The binder covers a surface made of several helices and a short loop, where hydrophobic side chains lie among acidic and basic ones. This surface belongs to a TerB family tellurite resistance protein from Bacteroidaceae, and the sequence shown may be one domain of it. The binder is a nanobody of 116 residues.

Target sequence: MIFTGQELSAILKMAMAIAASDGHISSEETALMAIELMRFGVDEEKTKIISSKAANLDFAEACVTISKMTNEEKKYVTAYLGTIICADGKIEDSEIKTWALVTTICDLPKMSLREAIELMGKL

Starting binder: QVQLVESGGGLVRTGGSLRLSCAASGSDSDYFAIKWYRQAPGLQREWIATILYYGGAAYASSVEGRFTGSRENEETVYLYLNNLEPEDTAVYYCEVRDIFKKESYWGQGTQVTVSS

All structures and binding effects here are computed, not measured. Numbering runs sequentially along each chain and follows no antibody scheme. Each variant is built on, and compared with, the best design so far, called the template.

At the start, binder K35 and T50 make polar contacts with target E28, CDR2 lies across target L32 and E36, and CDR3 meets the target's G89 to I91 loop and the helix carrying L113 and R114.

## Variant 1: Y31L/A33V

Neither Y31 nor A33, both in CDR1, touches the target steadily. Given Y31L/A33V, predicted binding rises, and this variant becomes the template.

V33 now rests on target G89 and L31 grazes target I117, although binder R97 and I99 lose some contacts. Valine may fill a small gap beside the loop, but the two replacements cannot be judged separately.

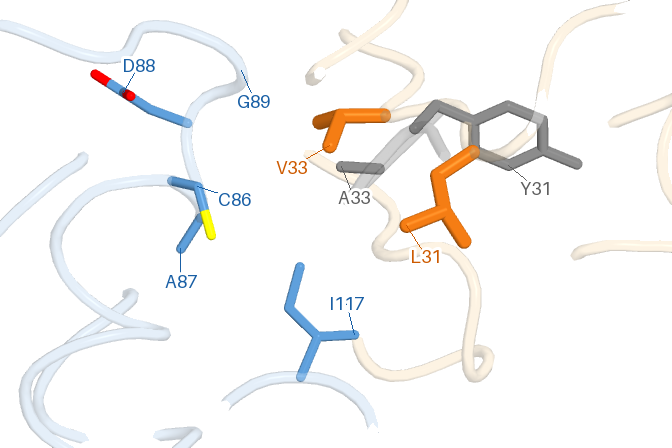
A33V and Y31L near target G89 and I117, with old side chains in gray, new ones in orange and target residues in blue. Here and below, any dashes link polar atoms that lie close in one sampled model; the text goes by what most predictions agree on, which may be fewer bonds.

## Variant 2: A58Q/F100Y

A58 in CDR2 sits against target A31 and L32, and F100 in CDR3 against target L113, R114 and I117. Bearing A58Q/F100Y, the binder is predicted to bind much less strongly.

No reliable model of the complex emerges. Both replacements bring polar groups to largely nonpolar contacts, which is a possible cause.

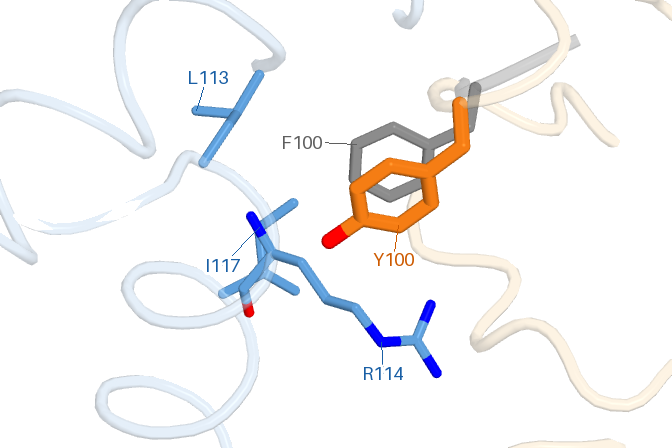
F100Y with target L113, R114 and I117.

## Variant 3: T50F/A57F

In CDR2, T50 hydrogen-bonds to target E28 and contacts target L32, while A57 just brushes target I35. The T50F/A57F variant is expected to bind far worse.

Its placement on the target is uncertain. Phenylalanine cannot supply threonine's hydrogen bond, and two added rings may crowd the interface.

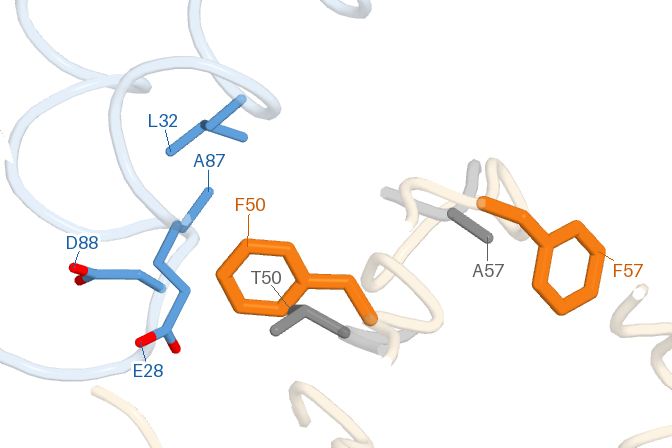
T50F and A57F with target E28, L32, A87 and D88.

## Variant 4: L31F/R97E

L31 lightly touches target I117, and R97 in CDR3 lies on target G89. If L31F/R97E is introduced, binding is predicted to weaken.

F31 reaches target R114 and I117, and E97 touches target G89 and K90. Packing also grows elsewhere, so the contacts do not explain the loss.

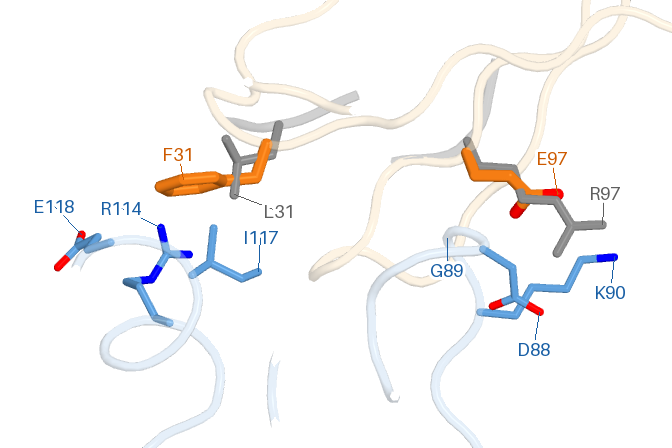
R97E and L31F with target G89, K90, R114 and I117.

## Variant 5: D30Y/T50G

D30 in CDR1 has no stable partner in this template, whereas T50 engages target E28 and L32. Modelled binding under D30Y/T50G is severely impaired.

The binder finds no dependable position. Glycine removes both the hydroxyl and the methyl group of T50, a plausible cost, though D30Y may contribute.

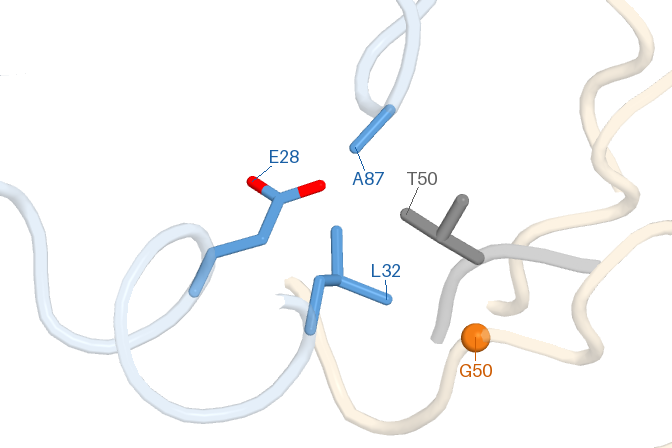
T50G with target E28, L32 and A87.

## Variant 6: K35G/Y53I/R97K

K35 in CDR1 forms a salt bridge with target E28 and a hydrogen bond to the backbone of target D88. Y53 in CDR2 contacts target I117, and R97 contacts target G89. The prediction for K35G/Y53I/R97K is strongly unfavorable.

The complex is too uncertain to show new contacts. Losing a lysine that links two parts of the target is one likely factor.

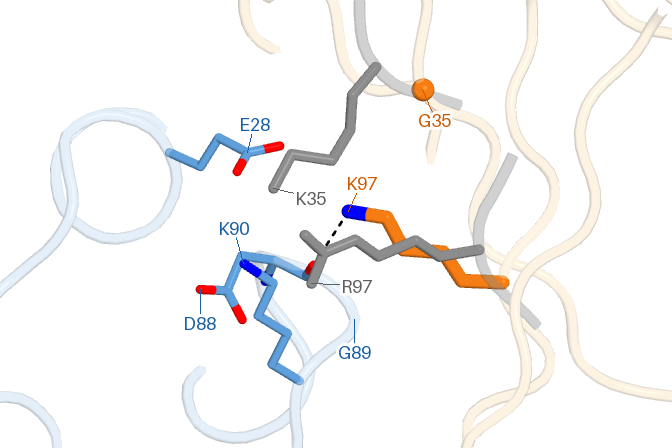
R97K and K35G with target E28, D88, G89 and K90.

## Variant 7: Y53W/G56R

Y53 leans on target I117, while G56, also in CDR2, makes no lasting contact. Given Y53W/G56R, computed binding rises sharply, and both replacements join the template.

W53 spreads over target T83, C86, A87 and I117, R56 lies along target I35, and binder I99 regains target C86. The larger ring probably covers this mostly nonpolar patch more fully, while arginine's long chain adds packing that glycine cannot offer.

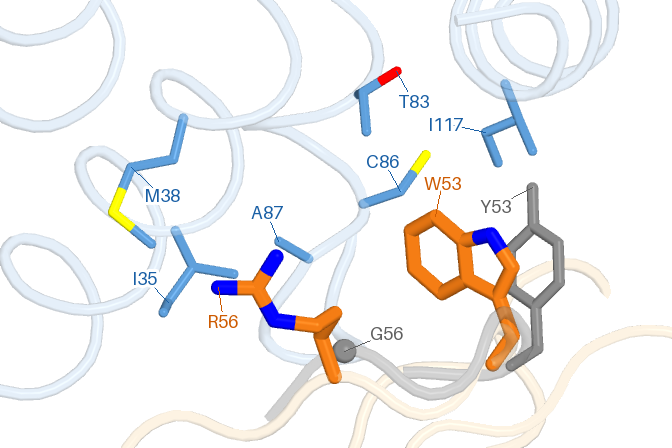
Y53W and G56R with target I35, T83, C86, A87 and I117.

## Variant 8: D30E/L52P

In the new template, D30 forms a salt bridge with target R114, and L52 in CDR2 contacts target L32 and A87. Bearing D30E/L52P, the binder is expected to bind far less strongly.

E30 keeps the salt bridge, but P52 hardly reaches leucine's partners, and binder F100 loses target I91 and L113. Proline is the likelier cause, since it is shorter and may distort the backbone.

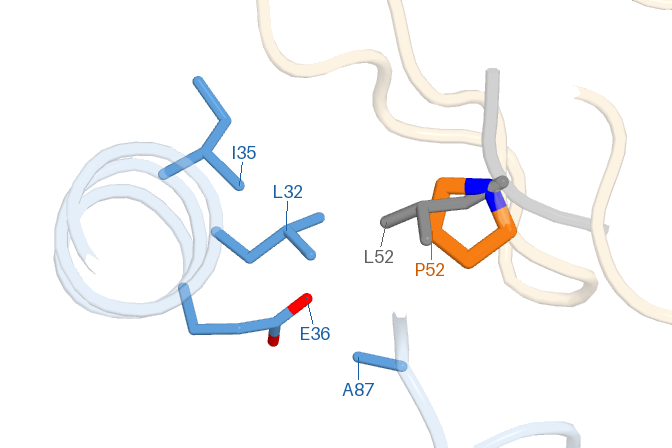
L52P with target L32, I35, E36 and A87.

## Variant 9: Y59L/R97T/F100D

Y59 in CDR2 skims target A31, R97 contacts target G89 and K90, and F100 nestles among target I91, L113, R114 and I117. The Y59L/R97T/F100D variant is predicted to bind much worse.

L59 has no steady partner, T97 keeps only target G89, and D100 pairs with target R114. One salt bridge seems a poor exchange for the packing lost.

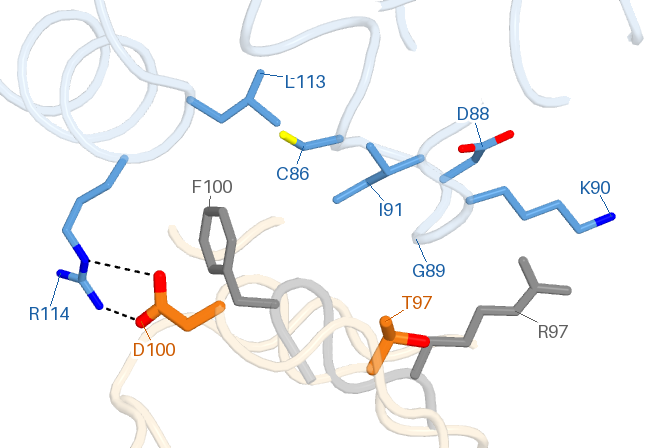
F100D and R97T with target G89, K90, I91, L113 and R114.

## Variant 10: Y54N/F100Y

Y54 in CDR2 lies against target E36 and R39, hydrogen-bonding to the former, and F100 occupies the patch around target L113. With Y54N/F100Y introduced, binding is expected to weaken greatly.

N54 only grazes tyrosine's partners, and Y100 retains just target R114. New contacts elsewhere, including a salt bridge from binder R56 to target E36, do not compensate. Both variants containing F100Y fare badly, suggesting that a hydroxyl suits this patch poorly, although neither tests it alone.

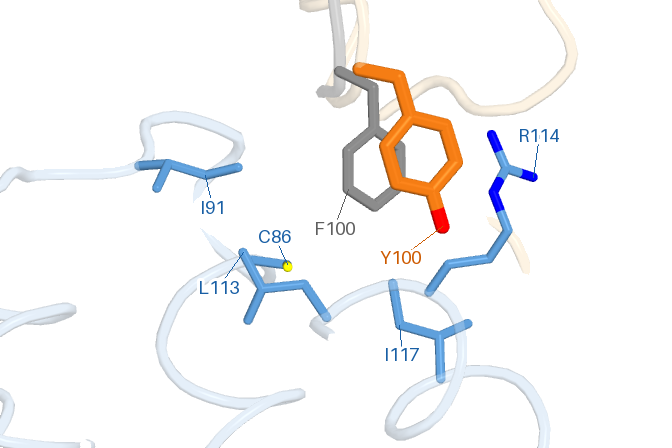
F100Y with target I91, L113, R114 and I117.

## Variant 11: D28I/F32N/Y54D

In this template, CDR1 residues D28 and F32 make no persistent contact, and Y54 meets target E36 and R39. Predicted binding under D28I/F32N/Y54D is improved, so all three replacements are carried forward.

I28 and N32 also lack steady partners, but D54 forms a salt bridge with target R39. Binder R56 gains a salt bridge with target E36 and a hydrogen bond to the backbone of target I35, while coming close to the like charge of target R39. The two complementary charge pairs plausibly outweigh that repulsion, though indirect effects from CDR1 remain possible.

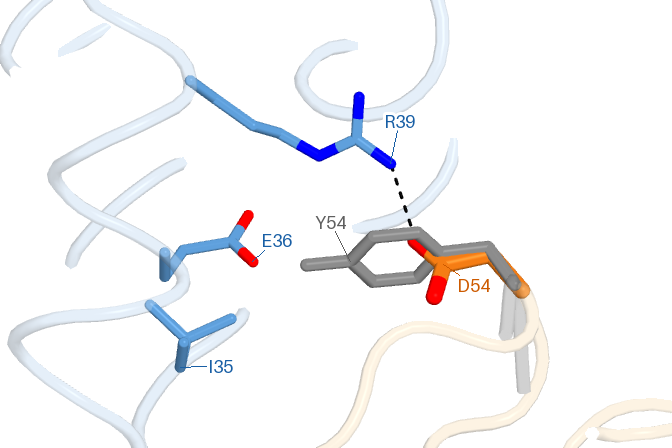
Y54D with target I35, E36 and R39.

## Variant 12: W53G/A57P

W53 covers target T83, A87 and I117, and A57 is at the edge of target I35. W53G/A57P is computed to be highly unfavorable.

G53 holds no contact, P57 stays marginal, and binder L31 loses target I117. Removing the indole ring probably leaves the nonpolar patch uncovered, and both replacements could alter the shape of CDR2.

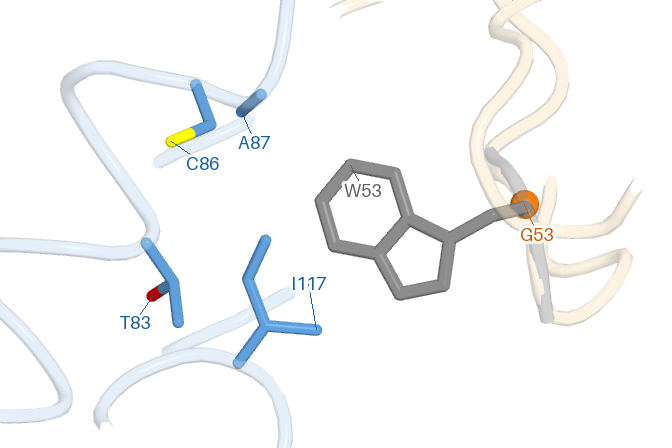
W53G with target T83, C86, A87 and I117.

## Variant 13: L31D/V33S

L31 now packs against target I117, and V33 lightly touches target A87, D88 and G89. Given L31D/V33S, predicted binding drops steeply.

D31 pairs with target R114 instead, and S33 keeps valine's faint contacts. Binder T50 loses target L32, and R97 loses a backbone hydrogen bond to target D88. Again, a bridge to target R114 appears unable to replace nonpolar packing.

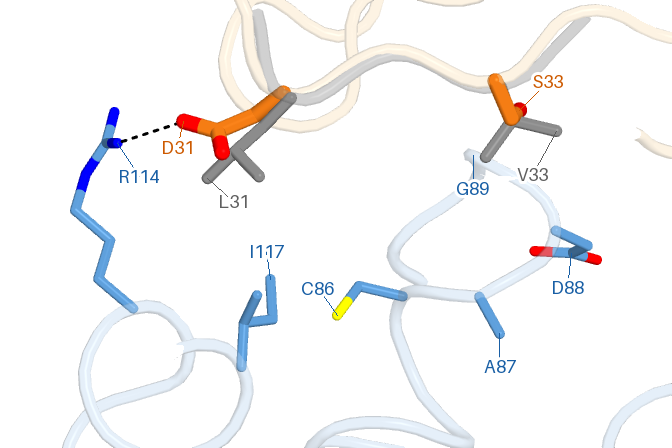
V33S and L31D with target A87, D88, G89, R114 and I117.

## Variant 14: V33L/D54Y

V33 sits lightly on target A87 to G89, and D54 pairs with target R39. Bearing V33L/D54Y, the binder is modelled as binding much less strongly.

L33 presses on target A87 and D88, and Y54 hydrogen-bonds to target E36 and R39. However, the salt bridges from binder positions 54 and 56 both disappear, as does R56's backbone hydrogen bond. This supports a role for the charge pairs, though leucine's bulk may also matter.

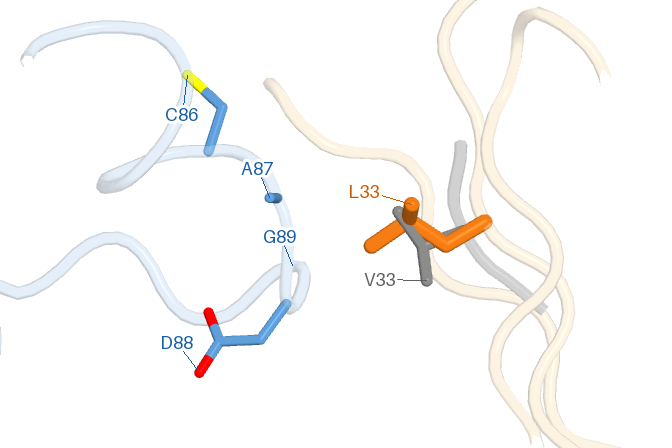
V33L with target C86, A87, D88 and G89.

## Variant 15: W53L/I99L

W53 contacts target T83, A87 and I117, while I99 in CDR3 contacts target C86, G89 and I91. The W53L/I99L variant binds far worse in the prediction.

L53 has no stable contact, L99 loses target I91, and binder F100 loses target I91 and L113. Side-chain size and shape seem to matter here, beyond hydrophobicity alone.

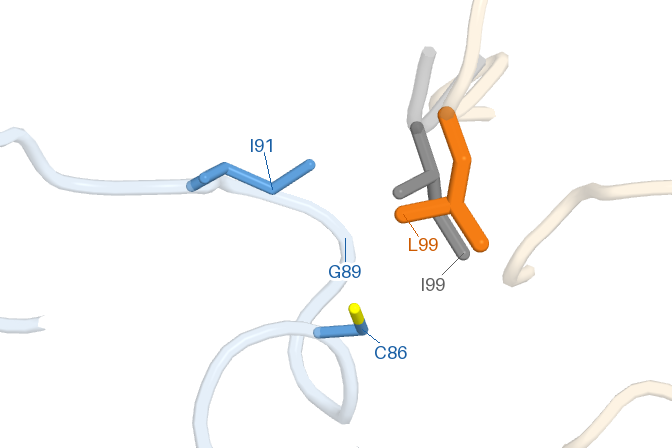
I99L with target C86, G89 and I91.

## Variant 16: V33L/F100L

V33 skims target A87 to G89, and F100 contacts target I91, L113, R114 and I117. If V33L/F100L is introduced, binding is predicted to weaken markedly.

L33 packs more closely against valine's partners, but L100 merely brushes target R114. Leucine probably cannot span the patch as a phenyl ring does. Since V33L also appears in variant 14, it may share responsibility.

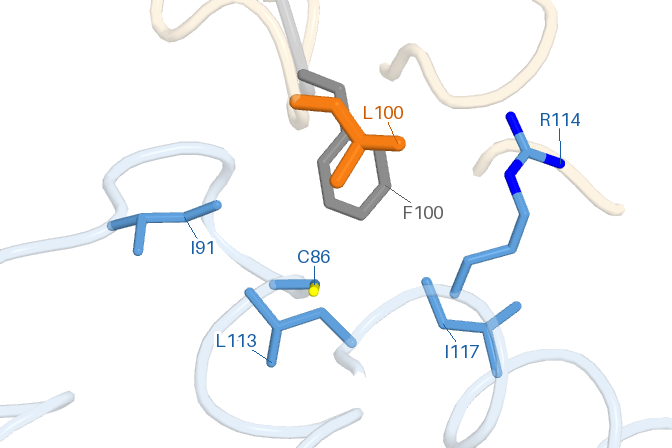
F100L with target I91, L113, R114 and I117.

## Variant 17: R56E/A57Y

R56 lies against target I35 and R39, hydrogen-bonds to the former's backbone and pairs with target E36. A57 scarcely reaches target I35. Computed binding under R56E/A57Y is impaired.

E56 keeps only faint contact with target I35 and R39, and Y57 adds nothing despite its size. The charge reversal removes the bridge to target E36, which likely contributes to the decline.

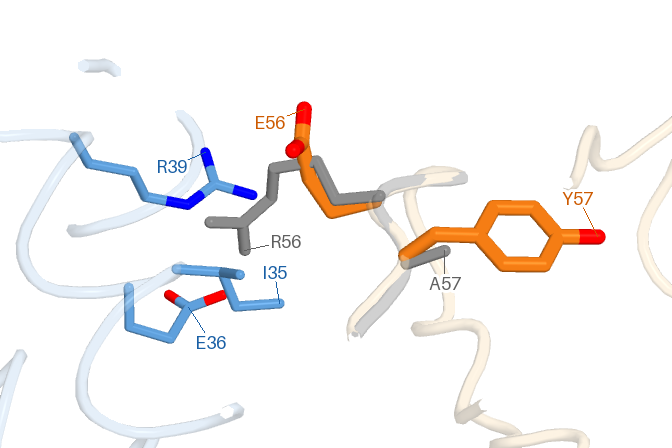
R56E and A57Y with target I35, E36 and R39.

## Variant 18: L31S/V33Q/A57L

L31 rests on target I117, V33 grazes target A87 to G89, and A57 grazes target I35. For L31S/V33Q/A57L, the predicted effect is strongly unfavorable.

Q33 hydrogen-bonds to the backbone of target A87 and G89, but S31 loses contact and L57 remains peripheral. Binder T50, L52 and A58 each lose a packing partner, so accommodating glutamine may displace CDR2.

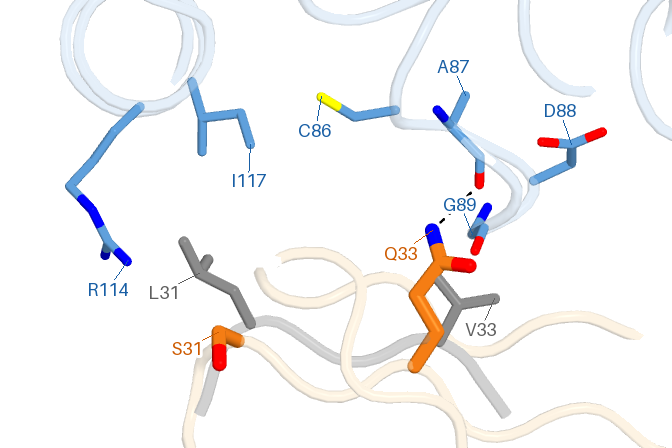
V33Q and L31S with target A87, G89 and I117.

## The resulting design

The best design is variant 11, which carries D28I/Y31L/F32N/A33V/Y53W/Y54D/G56R. It is predicted to bind far better than the starting binder, and its interface is modelled with confidence.

Final binder: QVQLVESGGGLVRTGGSLRLSCAASGSISDLNVIKWYRQAPGLQREWIATILWDGRAAYASSVEGRFTGSRENEETVYLYLNNLEPEDTAVYYCEVRDIFKKESYWGQGTQVTVSS

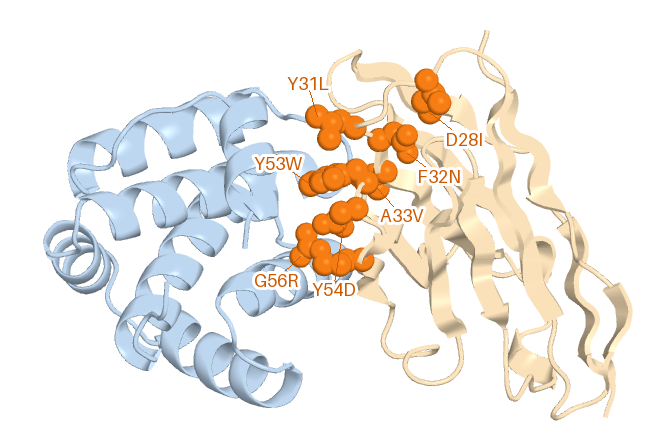
The whole final complex, with the target in pale blue, the binder in pale orange and side chains that differ from the start as orange spheres.

## What this target wants

Every variant combines replacements, so preferences at single positions are inferences. The predictions favor two aromatic anchors on the binder: W53 over target T83, A87 and I117, and F100 among target I91, L113, R114 and I117. Binder L31, L52, A58 and I99 extend this nonpolar packing, with a compact valine at position 33 beside the target loop.

They also favor matched polar groups. Binder K35 and T50 hold target E28, while binder K35 and R97 bond to the backbone of target D88. An acid at binder position 54 faces target R39, and an arginine at position 56 faces target E36.

The predictions argue against shrinking either aromatic anchor, making binder positions 31 or 100 polar, placing proline at 52, enlarging V33, or removing the polar groups of K35 and T50. They favor salt bridges added alongside the hydrophobic packing, and disfavor bridges to target R114 gained at its expense.